User: A valine on one helix of my target lies under proline and leucine side chains from my 91-residue minibinder. The target is a nuclear transport factor 2 family protein from Pseudonocardiaceae.

Target sequence: MMDTDEKRTAAHEAAVREIYVAFGSGDEAGFLSHIADDVHWETDWEDNWAQHADGPPHFIPIEAKSGVPTFFEIMSGYTFHDLQLVDVIPGPEKVVAQVKLDYTLPSGGRYRDEQLHLWTFGPEGTVIALRHFMDTAKLLAANRGEDTTATSR

Starting design: SDEEIVAREAAEALAAISRPLIRALKLGDKPHFNTLRLRFYLSAGYRLDVEINTKEGKVKITLTDPNGNKEEETIPYTVEALEKLLKRVEQ

Structure prediction before any mutation:
């Protein structure tokens, strides 16, 4: 018999995998169904350089589910060549997604990286926080228009 | 048995992928990605890889055993094919 932590862990892993499929397929309603009304989207990371004035707009802090559709609008300006959900490392409250991605930003810059996404779930089984971990130097250069995938001397 | 556990895990993974894809297709949602790849590490060293290629309209499903042997199935990226898959794996 699976205990409560095991049931939460399995449900949270499934939810995170559904989130990436919903995002990738453009299913905004399905994506939002996993998000708590009072979600903290990138808001508890005081030293995130991607949130500075020159940062890409998809890292703006969002304090409520009602702001998350703006994230979808912003991402519609990006060209996503590839996203690979490499693994999902779940726990009863927090889930880490290991993601490889490759996109062209609206600036024309190119960004290819492996990121970790930290999804935090509340007691009702919806996401109450999201935080990205990535190579901010690369992302900021790409946001300024650089092709960070090119080998140069 | 390991085979029974792996089969159940693969079925659960495929069902979890199929539901949101079916929903997106029925609503006419536009995919954000040209290719979306999802990897599931299963019991006993098995691995499930699902690739959705929205340009070619295909879903490729690959099950790899711990020795690297692969079983592969490709279905159309359509409501009909995904609903058939979902029905099959939920049995």
């Amino acid at each position: 018999m699976m205990d409560t932590d095991e049931k939460r862990t399995a449900a949270h892993e499934a939810a995170v995998r559904e989130i990436y499929v919903a995002f990738g397929s453009g299913d905004e309603a399905g994506f939002l169904s996993h998000i708590a009304d009072d979600v903290h989207w990138e808001t508890d990371w005081e030293d995130n350089w991607a949130q500075h004035a020159d940062g890409p707009p998809h890292f703006i802090p969002i304090e409520a589910k009602s702001g998350v559709p703006t994230f979808f609008e912003i991402m519609s300006g990006y060209t996503f060549h590839d996203l690979q959900l490499v693994d999902v490392i779940p726990g009863p409250e927090k889930v880490v997604a290991q993601v490889k991605l490759d996109y062209t930003l609206p600036s024309g810059g190119r960004y290819r990286d492996e990121q970790l996404h930290l999804w935090t779930f509340g007691p009702e089984g919806t996401v109450i926080a999201l935080r990205h971990f990535m190579d901010t130097a690369k992302l900021l250069a790409a946001n300024r228009g650089e092709d960070t995938t090119a080998t140069s001397r | 048995s390991d085979e029974e556990i792996v089969a159940r895990e693969a079925a659960e993974a495929l069902a979890a992928i199929s539901r949101p894809l079916i929903r997106a297709l029925k609503l006419g949602d536009k995919p954000h990605f040209n290719t979306l790849r999802l990897r599931f590490y299963l019991s006993a060293g098995y691995r499930l890889d699902v690739e959705i290629n929205t340009k070619e309209g295909k879903v490729k499903i690959t099950l790899t055993d711990p020795n690297g042997n692969k079983e592969e199935e490709t279905i159309p990226y359509t409501v009909e094919a995904l609903e058939k898959l979902l029905k099959r794996v939920e049995q």

How do they fit together?

Advisor: That valine is target V21, covered by binder P20, L21 and L38. The binder's first helix and the following loop lie across target residues 21 to 27, while its first strand pairs with the target strand carrying L83 and L85. All structures and outcomes here come from comparing computed predictions, and none is measured. Each step mutates the incumbent, the best design so far, and is judged against it.

User: True or false: A16->R strengthens binding to the target.

Advisor: False; predicted binding is essentially unchanged. Binder A16, on the first helix, only grazes target E18. Arginine forms a salt bridge with E18 and rests against target A14, but the cost of ordering a long, well-hydrated side chain may cancel the gain. Alanine stays.

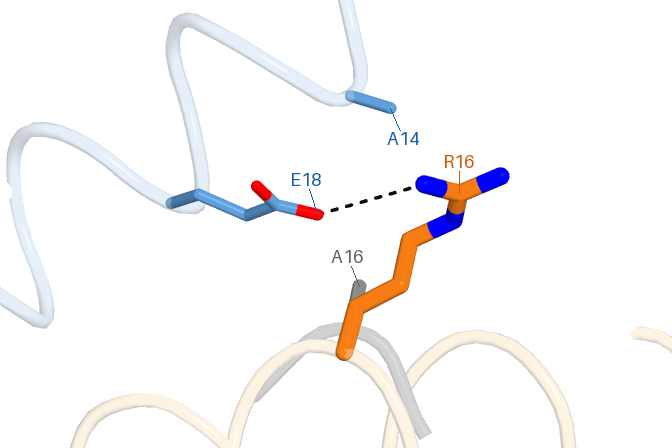
A16->R beside target A14 and E18, with the old side chain in gray, the new one in orange and target residues in blue. These views use one predicted model apiece and draw its polar contacts as dashes; the description keeps to bonds found in a majority of the models.

User: Before I put L36->G on the order sheet, tell me: does it hurt binding?

Advisor: Yes, modelled binding suffers. Binder L36, in the first strand, leans on target L83, and with glycine the binder cannot be placed reliably. Losing a hydrophobic side chain and loosening the strand could both contribute, so leucine is kept.

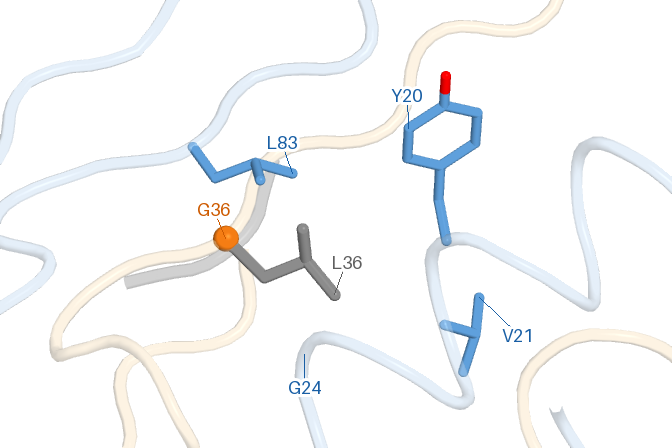
L36->G with target Y20, V21, G24 and L83.

User: Determine whether binding rises after T35->I.

Advisor: No, it stays flat in the prediction. At this binder strand position, threonine and isoleucine make the same backbone hydrogen bond with target L83. The more hydrophobic side chain adds no contact, and the incumbent stands.

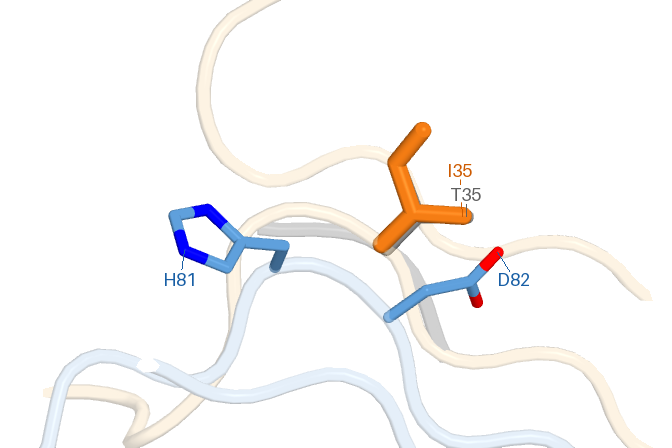
T35->I near target H81 and D82.

User: Should I expect L38->V to boost binding?

Advisor: No, expect no real change. From the binder strand, L38 reaches target V21 and L85, whereas the shorter valine touches only L85. Valine's liking for strands may offset the lost contact, or that contact may matter little. Leucine remains.

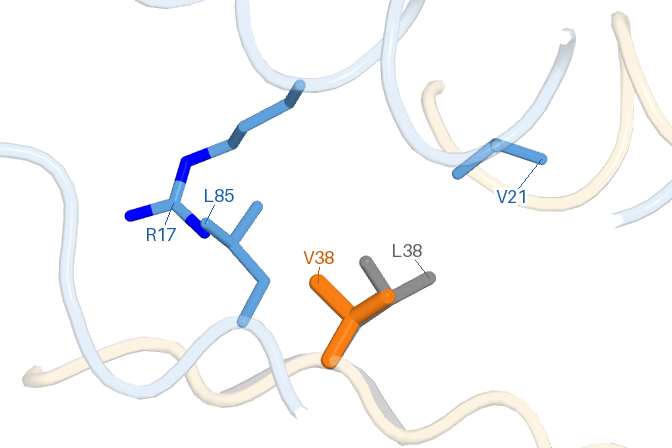
L38->V among target R17, V21 and L85.

User: True or false: A24->L strengthens binding.

Advisor: False; predicted binding gets far weaker. Binder A24, on the first helix, sits against target S25, and the leucine variant has no dependable binding arrangement. The space there is probably too tight for so large a side chain. The mutation is dropped.

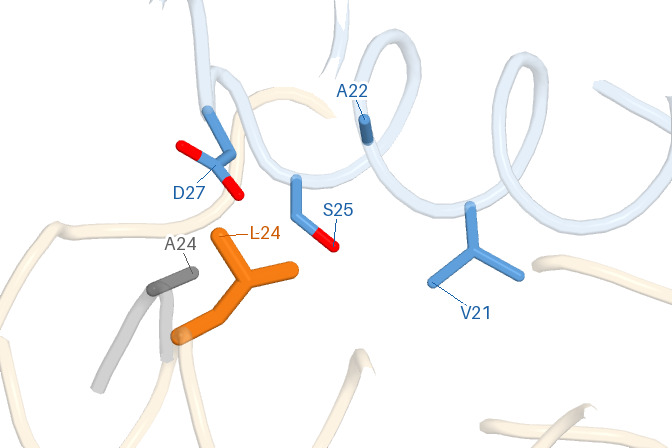
A24->L with target V21, A22, S25 and D27.

User: Before I order H32->E, does it hurt binding?

Advisor: Yes, computed binding suffers. In the binder loop, H32 lies against target F23 and shares a backbone hydrogen bond with target G24. With glutamate, the docking becomes uncertain. A carboxylate is plausibly a poorer neighbour for an aromatic ring than histidine, which stays.

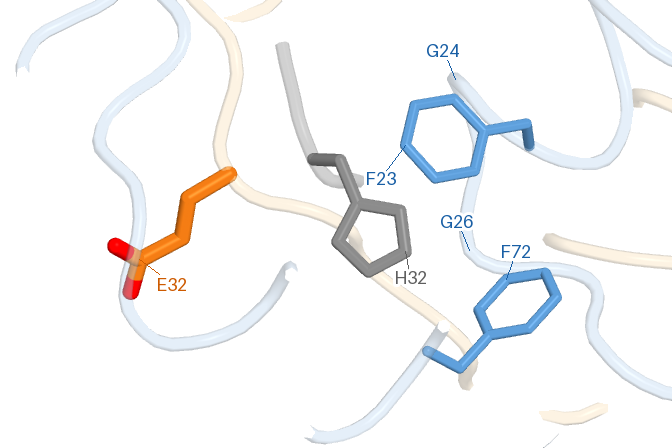
H32->E laid onto the incumbent's pose, near target F23, G24, G26 and F72.

User: Determine whether binding rises after A24->T.

Advisor: No, predicted binding stays flat. Threonine keeps alanine's contact with target S25 and adds a hydrogen bond to it, while binder D29 loses touch with target G26. The position seems to tolerate a modest increase in size without profiting from it, so alanine is retained.

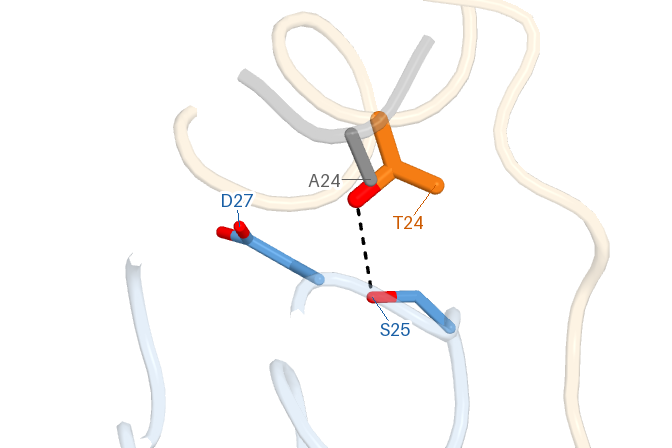
A24->T beside target S25 and D27.

User: Should I expect F40->D to boost binding?

Advisor: No, expect a steep decline. F40, on the binder strand, rests against target R17. Aspartate might in principle pair with that arginine, yet no trustworthy complex emerges. This suggests that a broad packing surface suits R17 better than a short acid does. Phenylalanine stays.

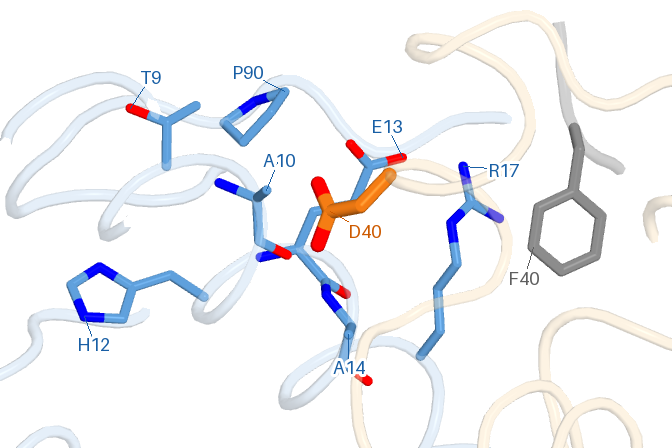
F40->D laid onto the incumbent's pose, with target residues including E13, A14, R17 and P90.

User: True or false: I17->K strengthens binding.

Advisor: False; modelled binding gets much weaker. Binder I17, on the first helix, merely brushes target V21, yet lysine leaves the binder without a reliable placement. So light a contact does not explain the loss, though a charge may be hard to accommodate beside this hydrophobic patch. Isoleucine is kept.

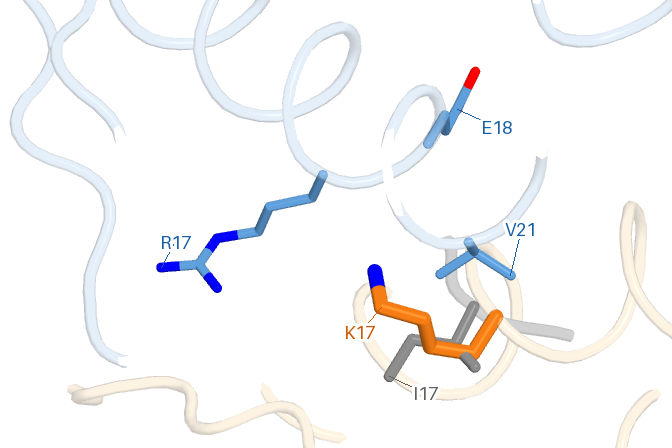
I17->K near target R17, E18 and V21.

User: Before A16->Y goes on the order sheet, does it hurt binding?

Advisor: No, it is predicted to be essentially neutral. Tyrosine trades alanine's faint touch on target E18 for packing against target A14. As with arginine, extra contact brings no clear benefit, so this binder position looks peripheral. The starting design is still the incumbent.

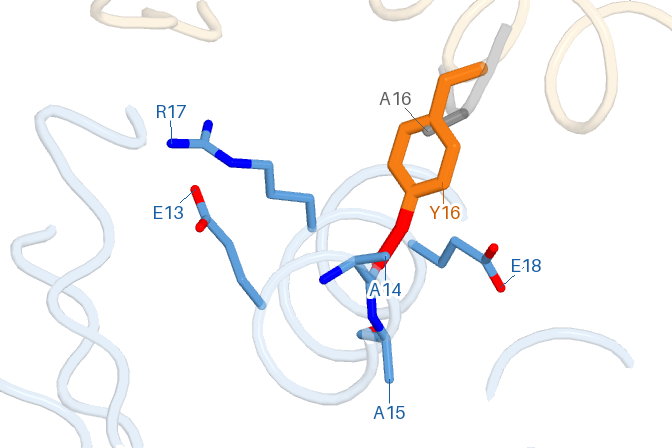
A16->Y with target E13, A14, A15, R17 and E18.

User: Determine whether binding rises after T35->V.

Advisor: Yes, predicted binding rises. Valine keeps the backbone hydrogen bond with target L83, adds one with target H81 and nestles against target D82. Replacing threonine's hydroxyl with a methyl may help the strands close up. Isoleucine brings no such gain, so size seems to matter along with hydrophobicity. T35->V is carried forward.

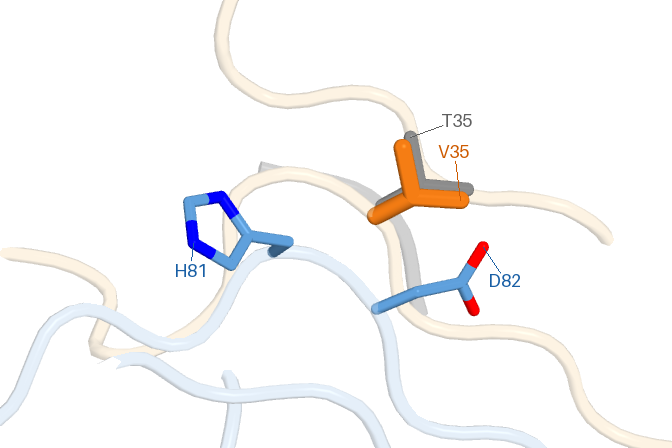
T35->V beside target H81 and D82.

User: Should I expect F33->V to boost binding?

Advisor: No, expect a large decline. From the binder loop, F33 fits among target F23, G24, F80 and L83, a mostly hydrophobic patch between helix and strand. With valine, the complex is no longer convincingly placed, perhaps because this incumbent depends on the ring as an anchor. The mutation is not adopted.

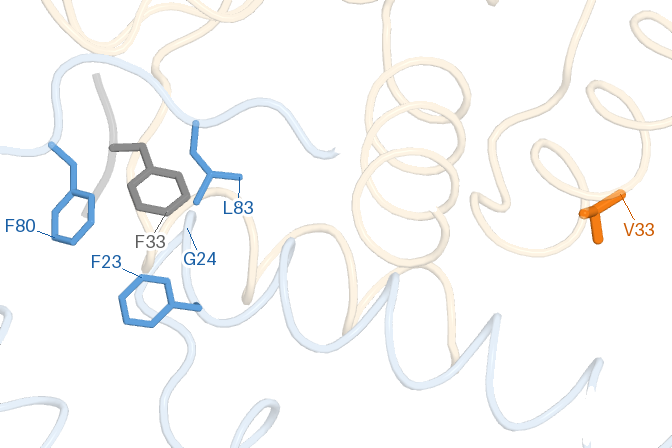
F33->V laid onto the incumbent's pose, among target F23, G24, F80 and L83.

User: True or false: D29->A strengthens binding.

Advisor: True, predicted binding improves greatly. Binder D29, in the loop, touches target G26 but holds its negative charge near target D27. Alanine keeps the G26 contact without the charge. Binder R23 also gains packing against target D27, and binder H32 against target G26. Relief of repulsion probably lets this region settle. The incumbent now carries T35->V + D29->A.

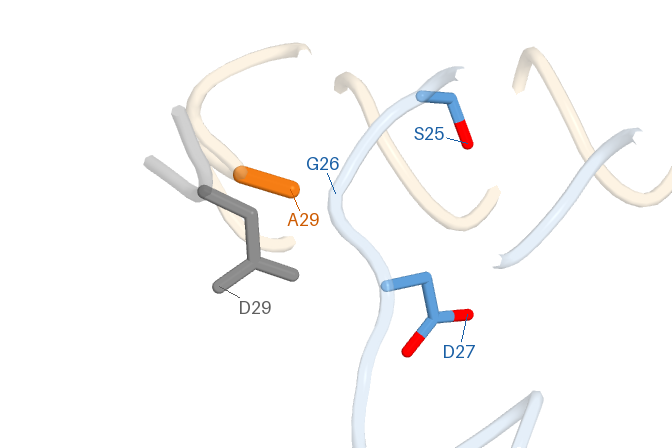
D29->A next to target S25, G26 and D27.

User: Before I order V35->Y, does it hurt binding?

Advisor: Yes, binding is expected to suffer. Like valine, tyrosine makes backbone hydrogen bonds with target H81 and L83 and touches target D82, so the contacts do not explain the drop. A compact side chain may simply fit this strand position better. Valine stays.

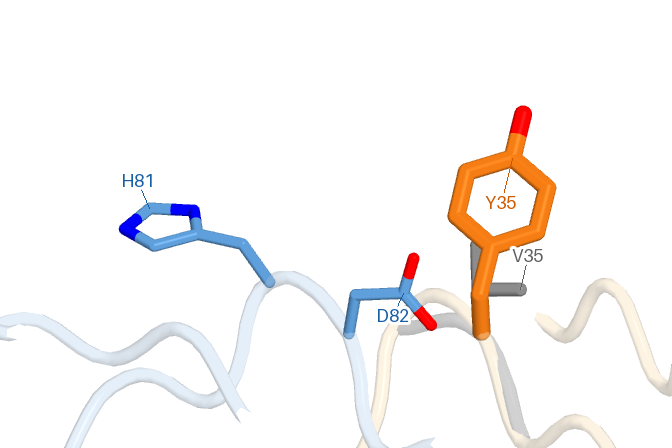
V35->Y beside target H81 and D82.

User: Determine whether binding rises after F40->M.

Advisor: No, computed binding falls. Methionine still lies against target R17, but binder H32 loses target G26, and binder F33 loses target D82 and L101. A flexible chain may seat the strand less firmly than a flat ring, with effects reaching the loop. Phenylalanine is retained.

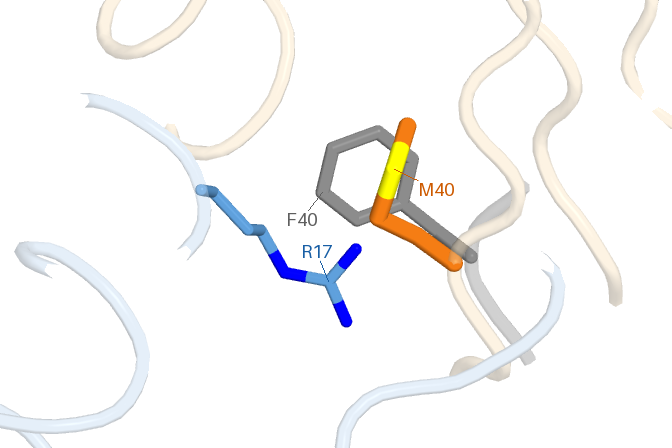
F40->M with target R17.

User: On the present incumbent, should I expect F33->V to boost binding?

Advisor: Yes, a boost is predicted. Valine keeps phenylalanine's contacts with target F23, G24, F80, D82 and L83, gives up target L101 and adds a backbone hydrogen bond with target G24. Binder H32 loses its contact with target G26.

This mutation fares far worse in the earlier background, which differs only in having aspartate at binder position 29. Perhaps a loop freed of that repulsion no longer needs a large anchor and can draw its backbone closer. F33->V joins the incumbent.

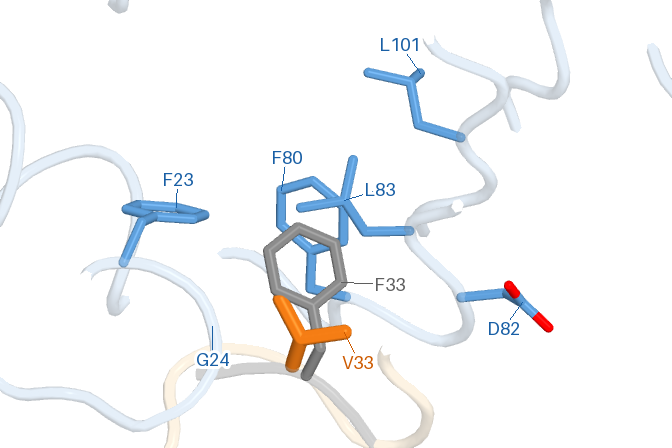
F33->V among target F23, G24, F80, D82, L83 and L101.

User: True or false: A24->L strengthens binding in this background.

Advisor: False; predicted binding gets far weaker. Leucine touches target D27 in place of S25, and nearby packing disappears: binder R23 with target D27, binder A29 with target G26, and binder P31 with target S25. Its bulk appears to prise the helix and loop away, which fits the earlier leucine result. Alanine stays.

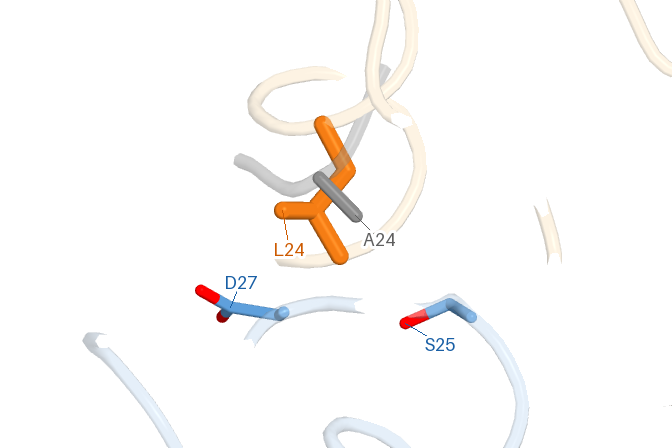
A24->L beside target S25 and D27.

User: Which design ranks best overall?

Advisor: The one carrying D29->A + F33->V + T35->V. It is predicted to bind far better than the start, with a confidently modelled interface.

Final design: SDEEIVAREAAEALAAISRPLIRALKLGAKPHVNVLRLRFYLSAGYRLDVEINTKEGKVKITLTDPNGNKEEETIPYTVEALEKLLKRVEQ

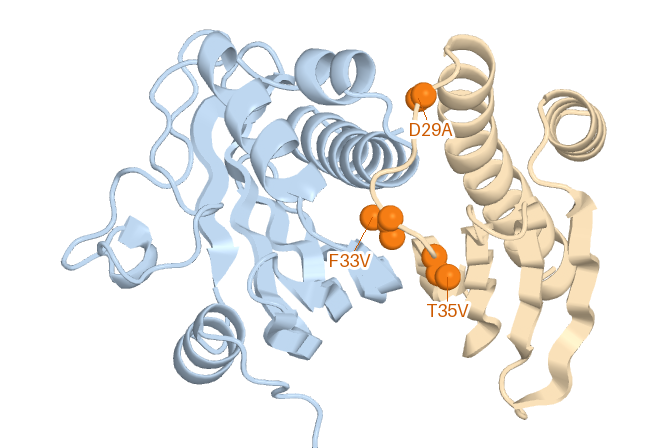
The whole final complex, with the target in pale blue, the binder in pale orange and the side chains from D29->A + F33->V + T35->V as orange spheres.

User: What does this target want from a binder?

Advisor: The predictions favor a binder strand whose backbone pairs with target H81, L83 and L85. Along it, they prefer compact valine at binder position 35, leucine at 36 against target L83, and phenylalanine at 40 against target R17.

In the binder loop, they favor small, uncharged alanine at 29 near target D27, histidine at 32 against target F23, and a hydrophobic residue at 33. Valine beats phenylalanine there only with A29 in place.

On the binder helix, they favor isoleucine at 17 and a small residue, alanine or threonine, at 24 against target S25. Binder P20 and L21 cover target V21, and binder R23 and R37 form salt bridges with target D27 and D82 respectively, though no step tests these positions. Binder positions 16 and 38 tolerate the substitutions tried.

The predicted liabilities in the binder are acids at 29, 32 or 40, lysine at 17, glycine at 36, methionine at 40, and the bulk of leucine at 24 or tyrosine at 35.